# Shaping a nanobody against a PemK/MazF toxin

The starting design is a 125-residue nanobody, and its target is a PemK/MazF family toxin from a type II toxin-antitoxin system of Terrabacteria.

Target sequence: MRGDIHRLRAPQGRRGHEQAGERFAVILQSDDLMLSTVLVAPTSRSALPRSFRPTISIGGERTQVLVEQTSAVAPERLGSLVGHVSREELDGIDGALRLALQLD

Starting nanobody: QVQLVESGGGVVQTGDSLMLSCTVSGHISNSYIIGWFRQTPRKQREFVAAIWSSLRVAIYGNSVKGRFTVSRDNAKNMVYLRMNSLKPEDTAVYFCAVLEDGDGDKKNPNSYGYWGQGTQVTVSS

Numbering is sequential along each chain, with no antibody scheme applied. Every structure and binding outcome here comes from computation, not measurement.

The nanobody's CDR2 loop lies across the toxin's Met1, Met34, Ser36, Val38, Pro75 and Glu76. In CDR3, Asp103 and Lys107 form salt bridges with target Arg7 and Glu76, while CDR1 rests Ser31 against target Leu81. Each step mutates the parent sequence, the best design so far, and is compared with it.

## Step 1: W52D

What happens if an acid replaces CDR2's Trp52, which lies against target Pro75?

Result: Predicted binding is far weaker, with no reliable pose. Aspartate probably cannot replace a broad ring resting on proline, and target Glu76 may repel it.

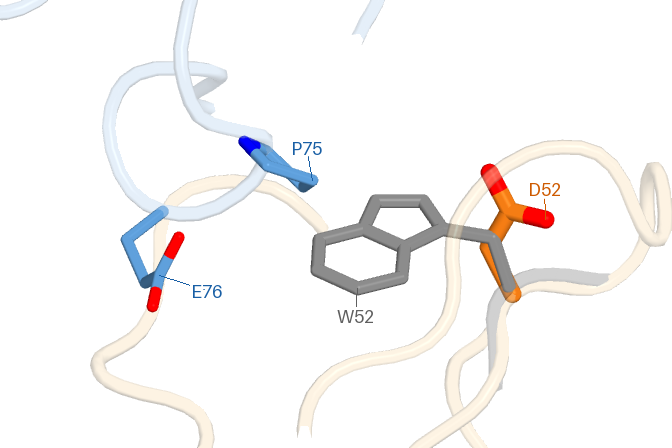
W52D overlaid on the parent's pose near Pro75 and Glu76, with the old side chain gray, the new one orange and target residues blue. Throughout, dashed lines are the polar contacts of just the one model drawn; the description keeps to bonds found in a majority of the models.

## Step 2: D103E

Asp103 in CDR3 pairs with target Arg7 and hydrogen-bonds to Ser80's side chain and backbone. How does a longer acid fare?

Result: It ranks far worse, and its placement is uncertain. The charge is unchanged, so the likely problem is reach.

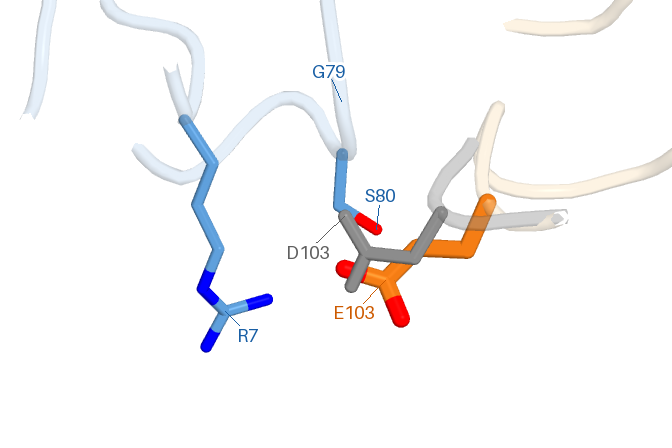
D103E overlaid on the parent's pose near Arg7, Gly79 and Ser80.

## Step 3: L55A

CDR2's Leu55 only grazes target Met1, Ile27 and Leu78. What does trimming it do?

Result: The mutation is predicted to be very harmful, leaving no dependable pose. Such light contacts hardly explain this, though alanine may leave the hydrophobic patch too bare.

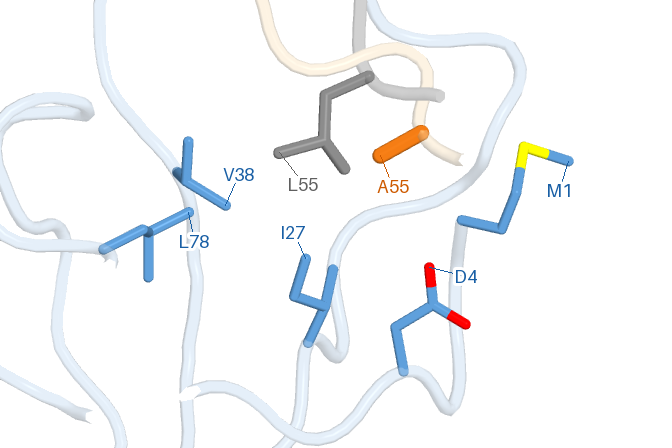
L55A beside target Met1, Ile27, Val38 and Leu78.

## Step 4: L55Q/V57I/I59T

Alongside Leu55, Val57 meets target Ser36, Val38 and Pro75, and Ile59 meets Pro75 and Glu76. What if the middle residue grows and the others turn polar?

Result: The variant scores far below the parent sequence and has no clear pose. Polar groups may suit this greasy surface poorly, but no single mutation can be blamed.

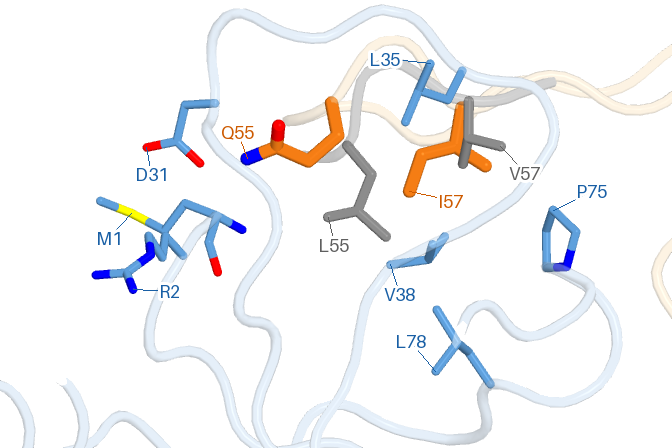
L55Q and V57I overlaid on the parent's pose near Met1, Val38, Pro75 and Leu78.

## Step 5: D103S

How does a small, neutral serine compare with Asp103 at target Arg7 and Ser80?

Result: Predicted binding is weaker. Ser103 makes no lasting contact, and the nanobody shifts. Its Arg56 and Ala58 gain backbone hydrogen bonds with target Leu35, but Ser31, Val57 and Ile59 lose Leu81, Val38 and Pro75, respectively. Aspartate apparently helps fix the whole orientation.

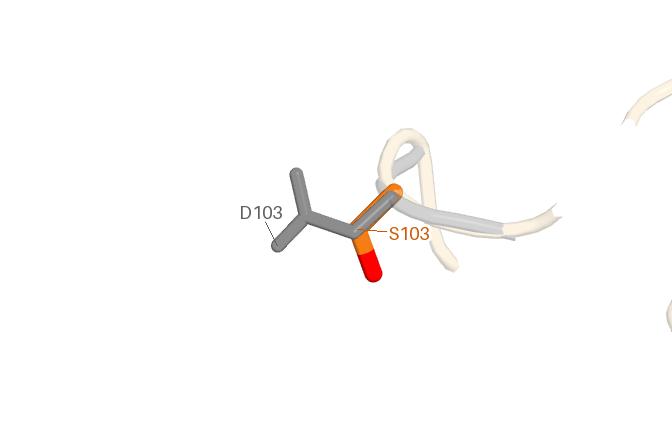
D103S with the old binder overlaid on the new pose, and no target residue near enough to draw.

## Step 6: S54L/L55P/I59V

Ser54 shares a backbone hydrogen bond with target Met1, Leu55 skims the patch around Ile27, and Ile59 covers Pro75 and Glu76. What comes of changing them together?

Result: The combination ranks far lower, without a trustworthy pose. The loop may be reshaped, but the individual effects cannot be separated.

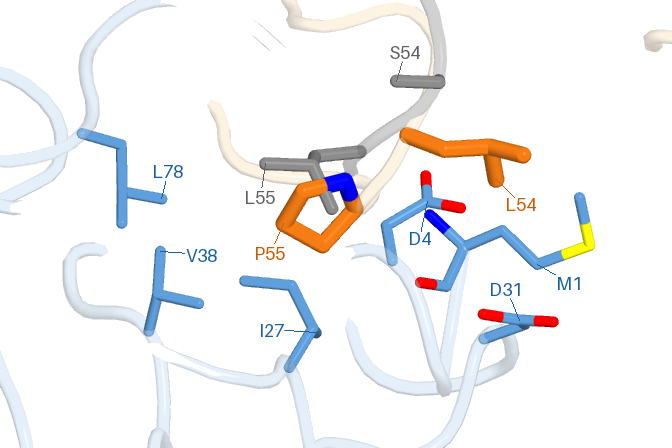
S54L and L55P near target Met1, Ile27, Val38 and Leu78.

## Step 7: G102P

Gly102 in CDR3 brushes target Leu78, Gly79 and Ser80. What does a rigid proline do here?

Result: Predicted binding is much weaker, and no convincing pose emerges. Proline restricts the backbone, which could misplace neighboring Asp103.

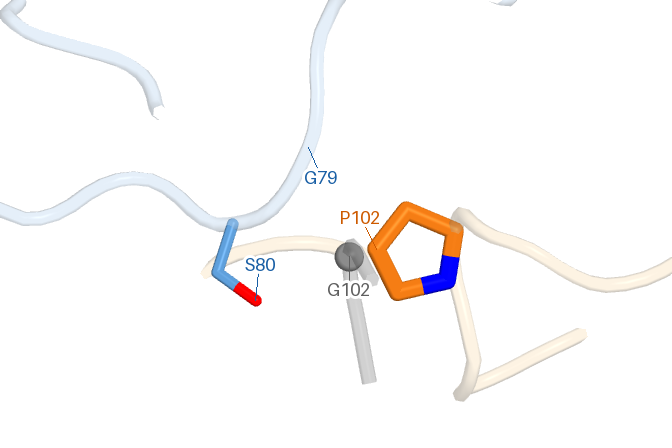
G102P beside target Gly79 and Ser80.

## Step 8: N30R

CDR1's Asn30 has no consistent contact with the toxin. What does a long, positive side chain do?

Result: The variant ranks higher and becomes the parent sequence. Arg30 forms a salt bridge with target Asp4, and the nanobody's Arg56 now touches Asp32 and Leu33. Reaching a previously unused negative charge probably explains the gain.

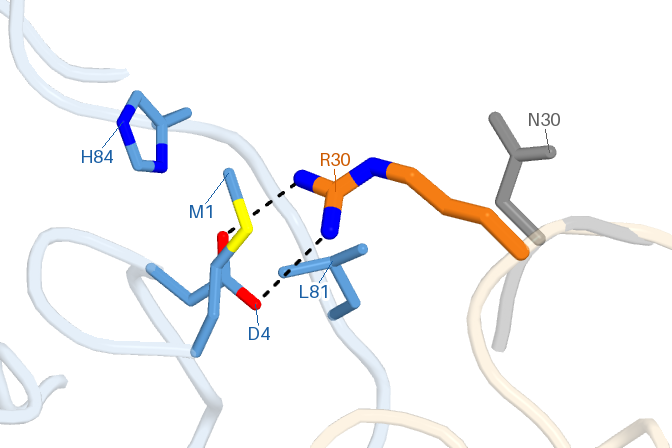
N30R near target Met1, Asp4, Leu81 and His84.

## Step 9: L55P

With Arg30 in place, Leu55 sits against target Ile27. How does proline fare on its own?

Result: Predicted binding is stronger, and Pro55 is kept. It nestles against target Val38 and Leu78, while Ser54 now bonds to Met1's backbone through its side chain. The ring may brace the turn while supplying hydrophobic contact. The loss in step 6 therefore probably reflects the accompanying mutations or the different parent sequence.

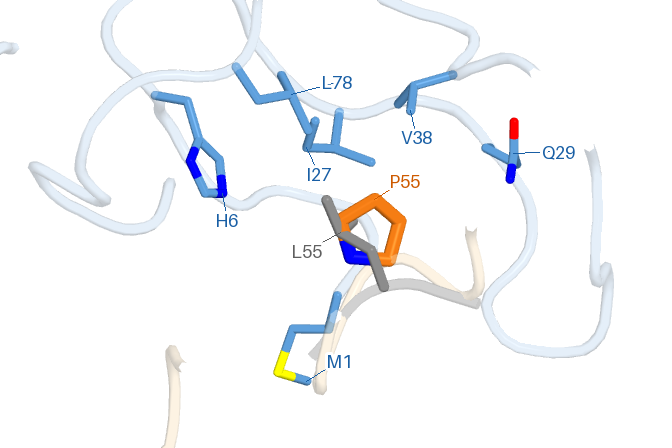
L55P among target Met1, Ile27, Val38 and Leu78.

## Step 10: S54T/R56L/A58Y

Ser54 bonds to target Met1. Arg56 touches Leu33 and Met34 and shares a backbone hydrogen bond with Leu35, while Ala58 skims Met34, Leu35, Ser36 and Pro75. What do more hydrophobic replacements do?

Result: The trio scores above the parent sequence and is carried forward. Thr54 and Leu56 preserve the hydrogen bonds, and Leu56 still meets Met34. Tyr58 lies along target residues 34–36 and bonds backbone to backbone with Leu35. Pro55 gains Ile27, while Val57 loses Ser36. Better coverage of the Met34 loop is a plausible cause, though credit belongs to the set.

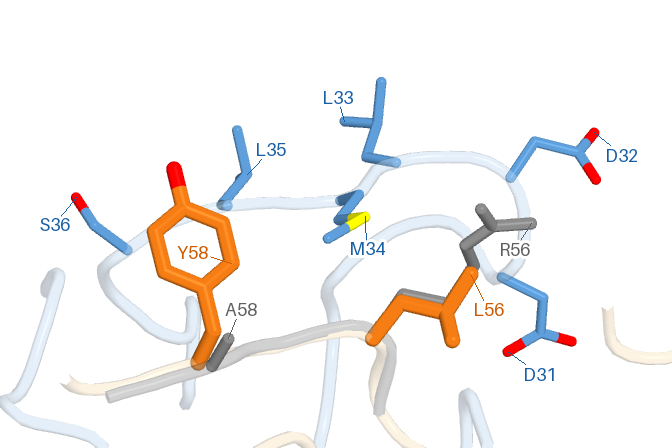
R56L and A58Y along the target stretch from Asp31 to Ser36.

## Step 11: T54P/P55F/D103G

Thr54 bonds to target Met1, Pro55 contacts Ile27, Val38 and Leu78, and Asp103 holds Arg7 and Ser80. What if all are replaced?

Result: The variant ranks far worse, with no reliable pose. Lost hydrogen bonds, a missing charge and a bulky phenylalanine could each contribute.

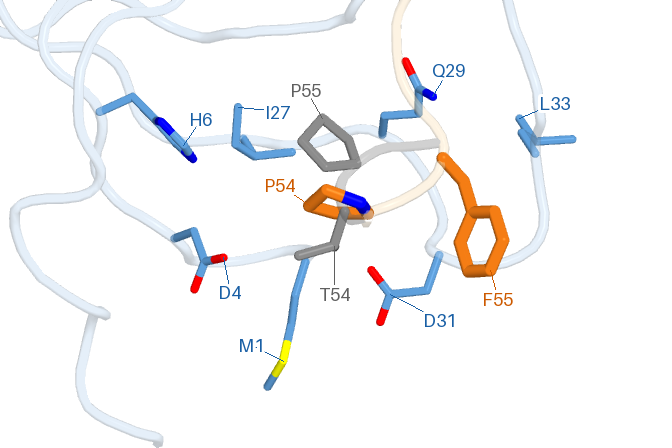
T54P and P55F overlaid on the parent's pose near Met1, His6, Ile27 and Gln29.

## Step 12: W52H

Trp52 still rests on target Pro75. How does a smaller aromatic ring compare?

Result: Histidine is predicted to be very harmful, and the pose becomes uncertain. Together with W52D, this suggests a need for a large, mostly nonpolar face.

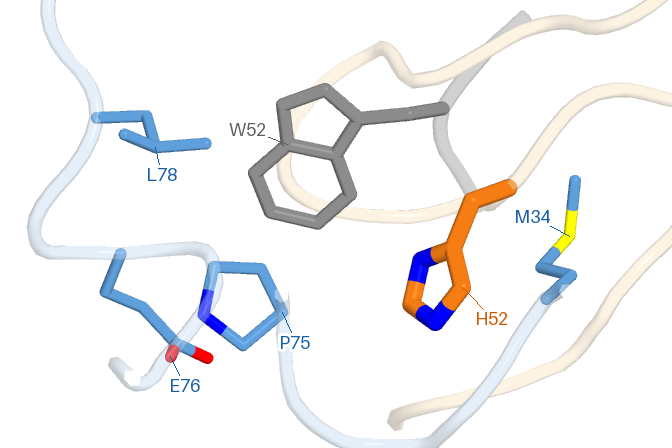
W52H near target Met34, Pro75, Glu76 and Leu78.

## Step 13: S31W/P55V/D103T

Ser31 touches target Leu81, Pro55 sits among Ile27, Val38 and Leu78, and Asp103 engages Arg7 and Ser80. What do tryptophan, valine and threonine bring?

Result: The design scores far below the parent sequence and lacks a credible pose. Losing the aspartate is a likely contributor, although the other mutations may matter too.

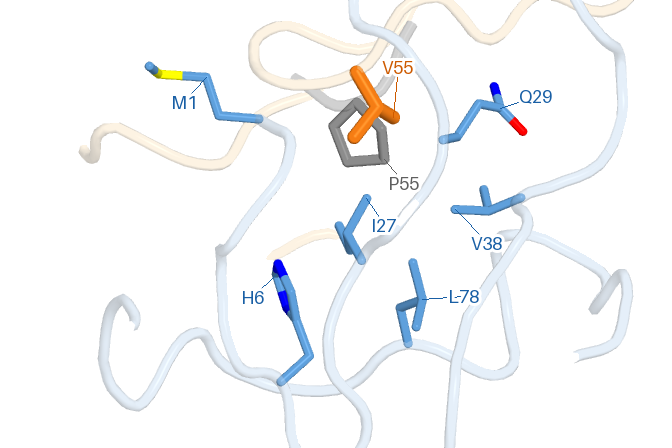
P55V beside target Ile27, Val38 and Leu78.

## Step 14: T54I/G102D/D103Y

Thr54 bonds to target Met1, Gly102 grazes residues 78–80, and Asp103 pairs with Arg7. What if the acid moves back one position, amid bulkier side chains?

Result: Predicted binding is far weaker. Ile54 touches target Met1 and Asp31 without the hydrogen bond, Asp102 only brushes Gly79 and Ser80, and Tyr103 finds no steady partner. Arg30 gains Met1, but Pro55 loses Ile27. The relocated acid apparently cannot restore the salt bridge.

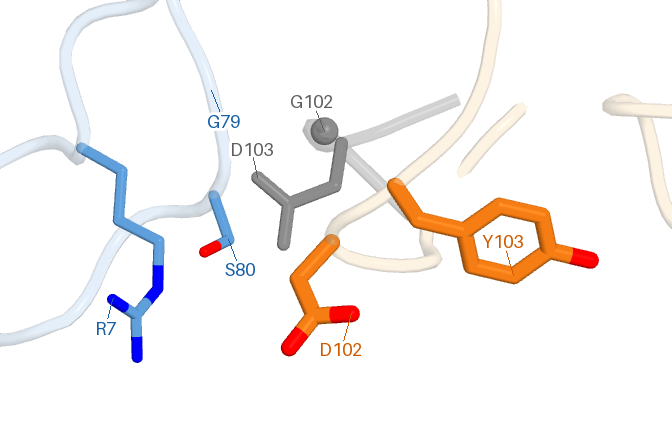
G102D and D103Y near target Arg7, Gly79 and Ser80.

## Step 15: V57P/D103E/K106R

Val57 contacts target Val38 and Pro75, and Asp103 holds Arg7 and Ser80. Lys106 bonds to Leu78's backbone, close to the like-charged Arg9. What does a new proline plus longer charged residues do?

Result: The variant ranks far lower, with no dependable placement. D103E was very harmful alone in step 2, so this says little about the other mutations.

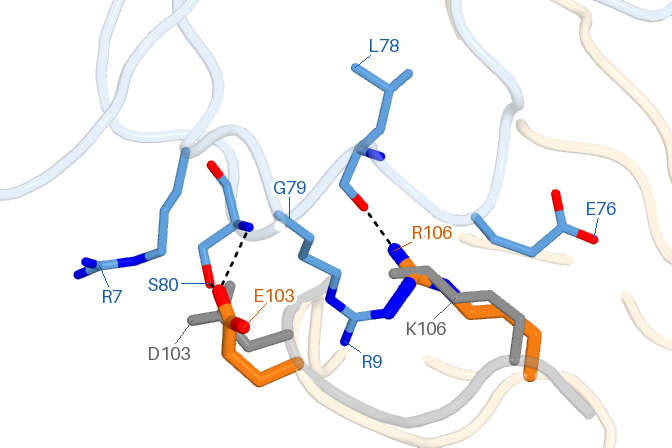
D103E and K106R overlaid on the parent's pose near Arg7, Arg9, Leu78 and Ser80.

## Step 16: D103Y

What does tyrosine alone do in place of Asp103, the partner of target Arg7 and Ser80?

Result: It ranks worse. Tyr103 merely skims target Arg9 and Ser80, and the lost salt bridge and hydrogen bonds probably account for the drop. The steeper fall in step 14 suggests that T54I, G102D or both added harm.

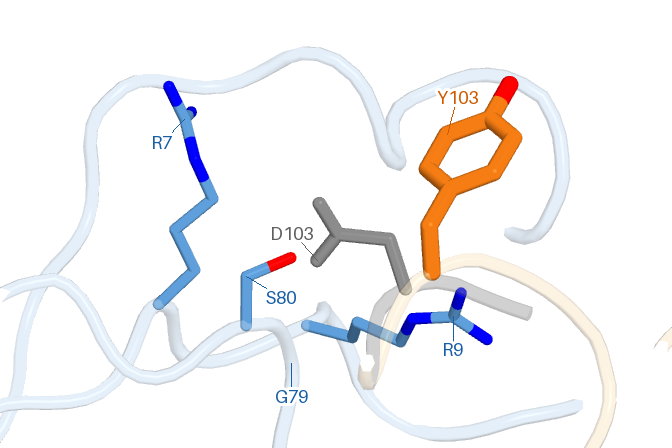
D103Y near target Arg7, Arg9, Gly79 and Ser80.

## The final design

The best design comes from step 10 and carries N30R/S54T/L55P/R56L/A58Y. It ranks far above the start, with a confidently predicted interface.

Final nanobody: QVQLVESGGGVVQTGDSLMLSCTVSGHISRSYIIGWFRQTPRKQREFVAAIWSTPLVYIYGNSVKGRFTVSRDNAKNMVYLRMNSLKPEDTAVYFCAVLEDGDGDKKNPNSYGYWGQGTQVTVSS

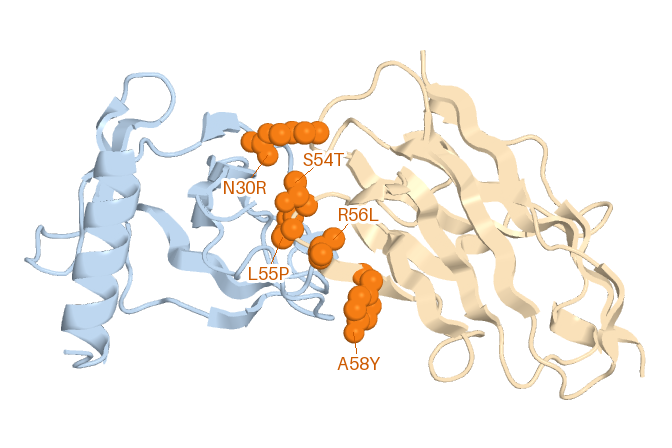
The final complex, with the target pale blue, the nanobody pale orange and side chains that differ from the start as orange spheres.

## What this target wants

The predictions favor a largely hydrophobic CDR2 flanked by well-placed charges. In the nanobody, that means tryptophan at 52 against target Pro75, and proline at 55 against Ile27, Val38 and Leu78. A small hydroxyl residue at 54 bonds to Met1, while Leu56 and Tyr58 cover the Met34 loop, although these three were favored only as a group. Val57 and Ile59 complete the packing around Pro75.

Among the charges, the predictions favor arginine at 30 for target Asp4 and specifically aspartate at 103 for Arg7 and Ser80. Lys107 pairs with Glu76 but was never varied.

They argue against smaller, polar residues at 52, alanine at 55 and proline at 102. Every variant that replaces Asp103 ranks lower, even when glutamate preserves the charge.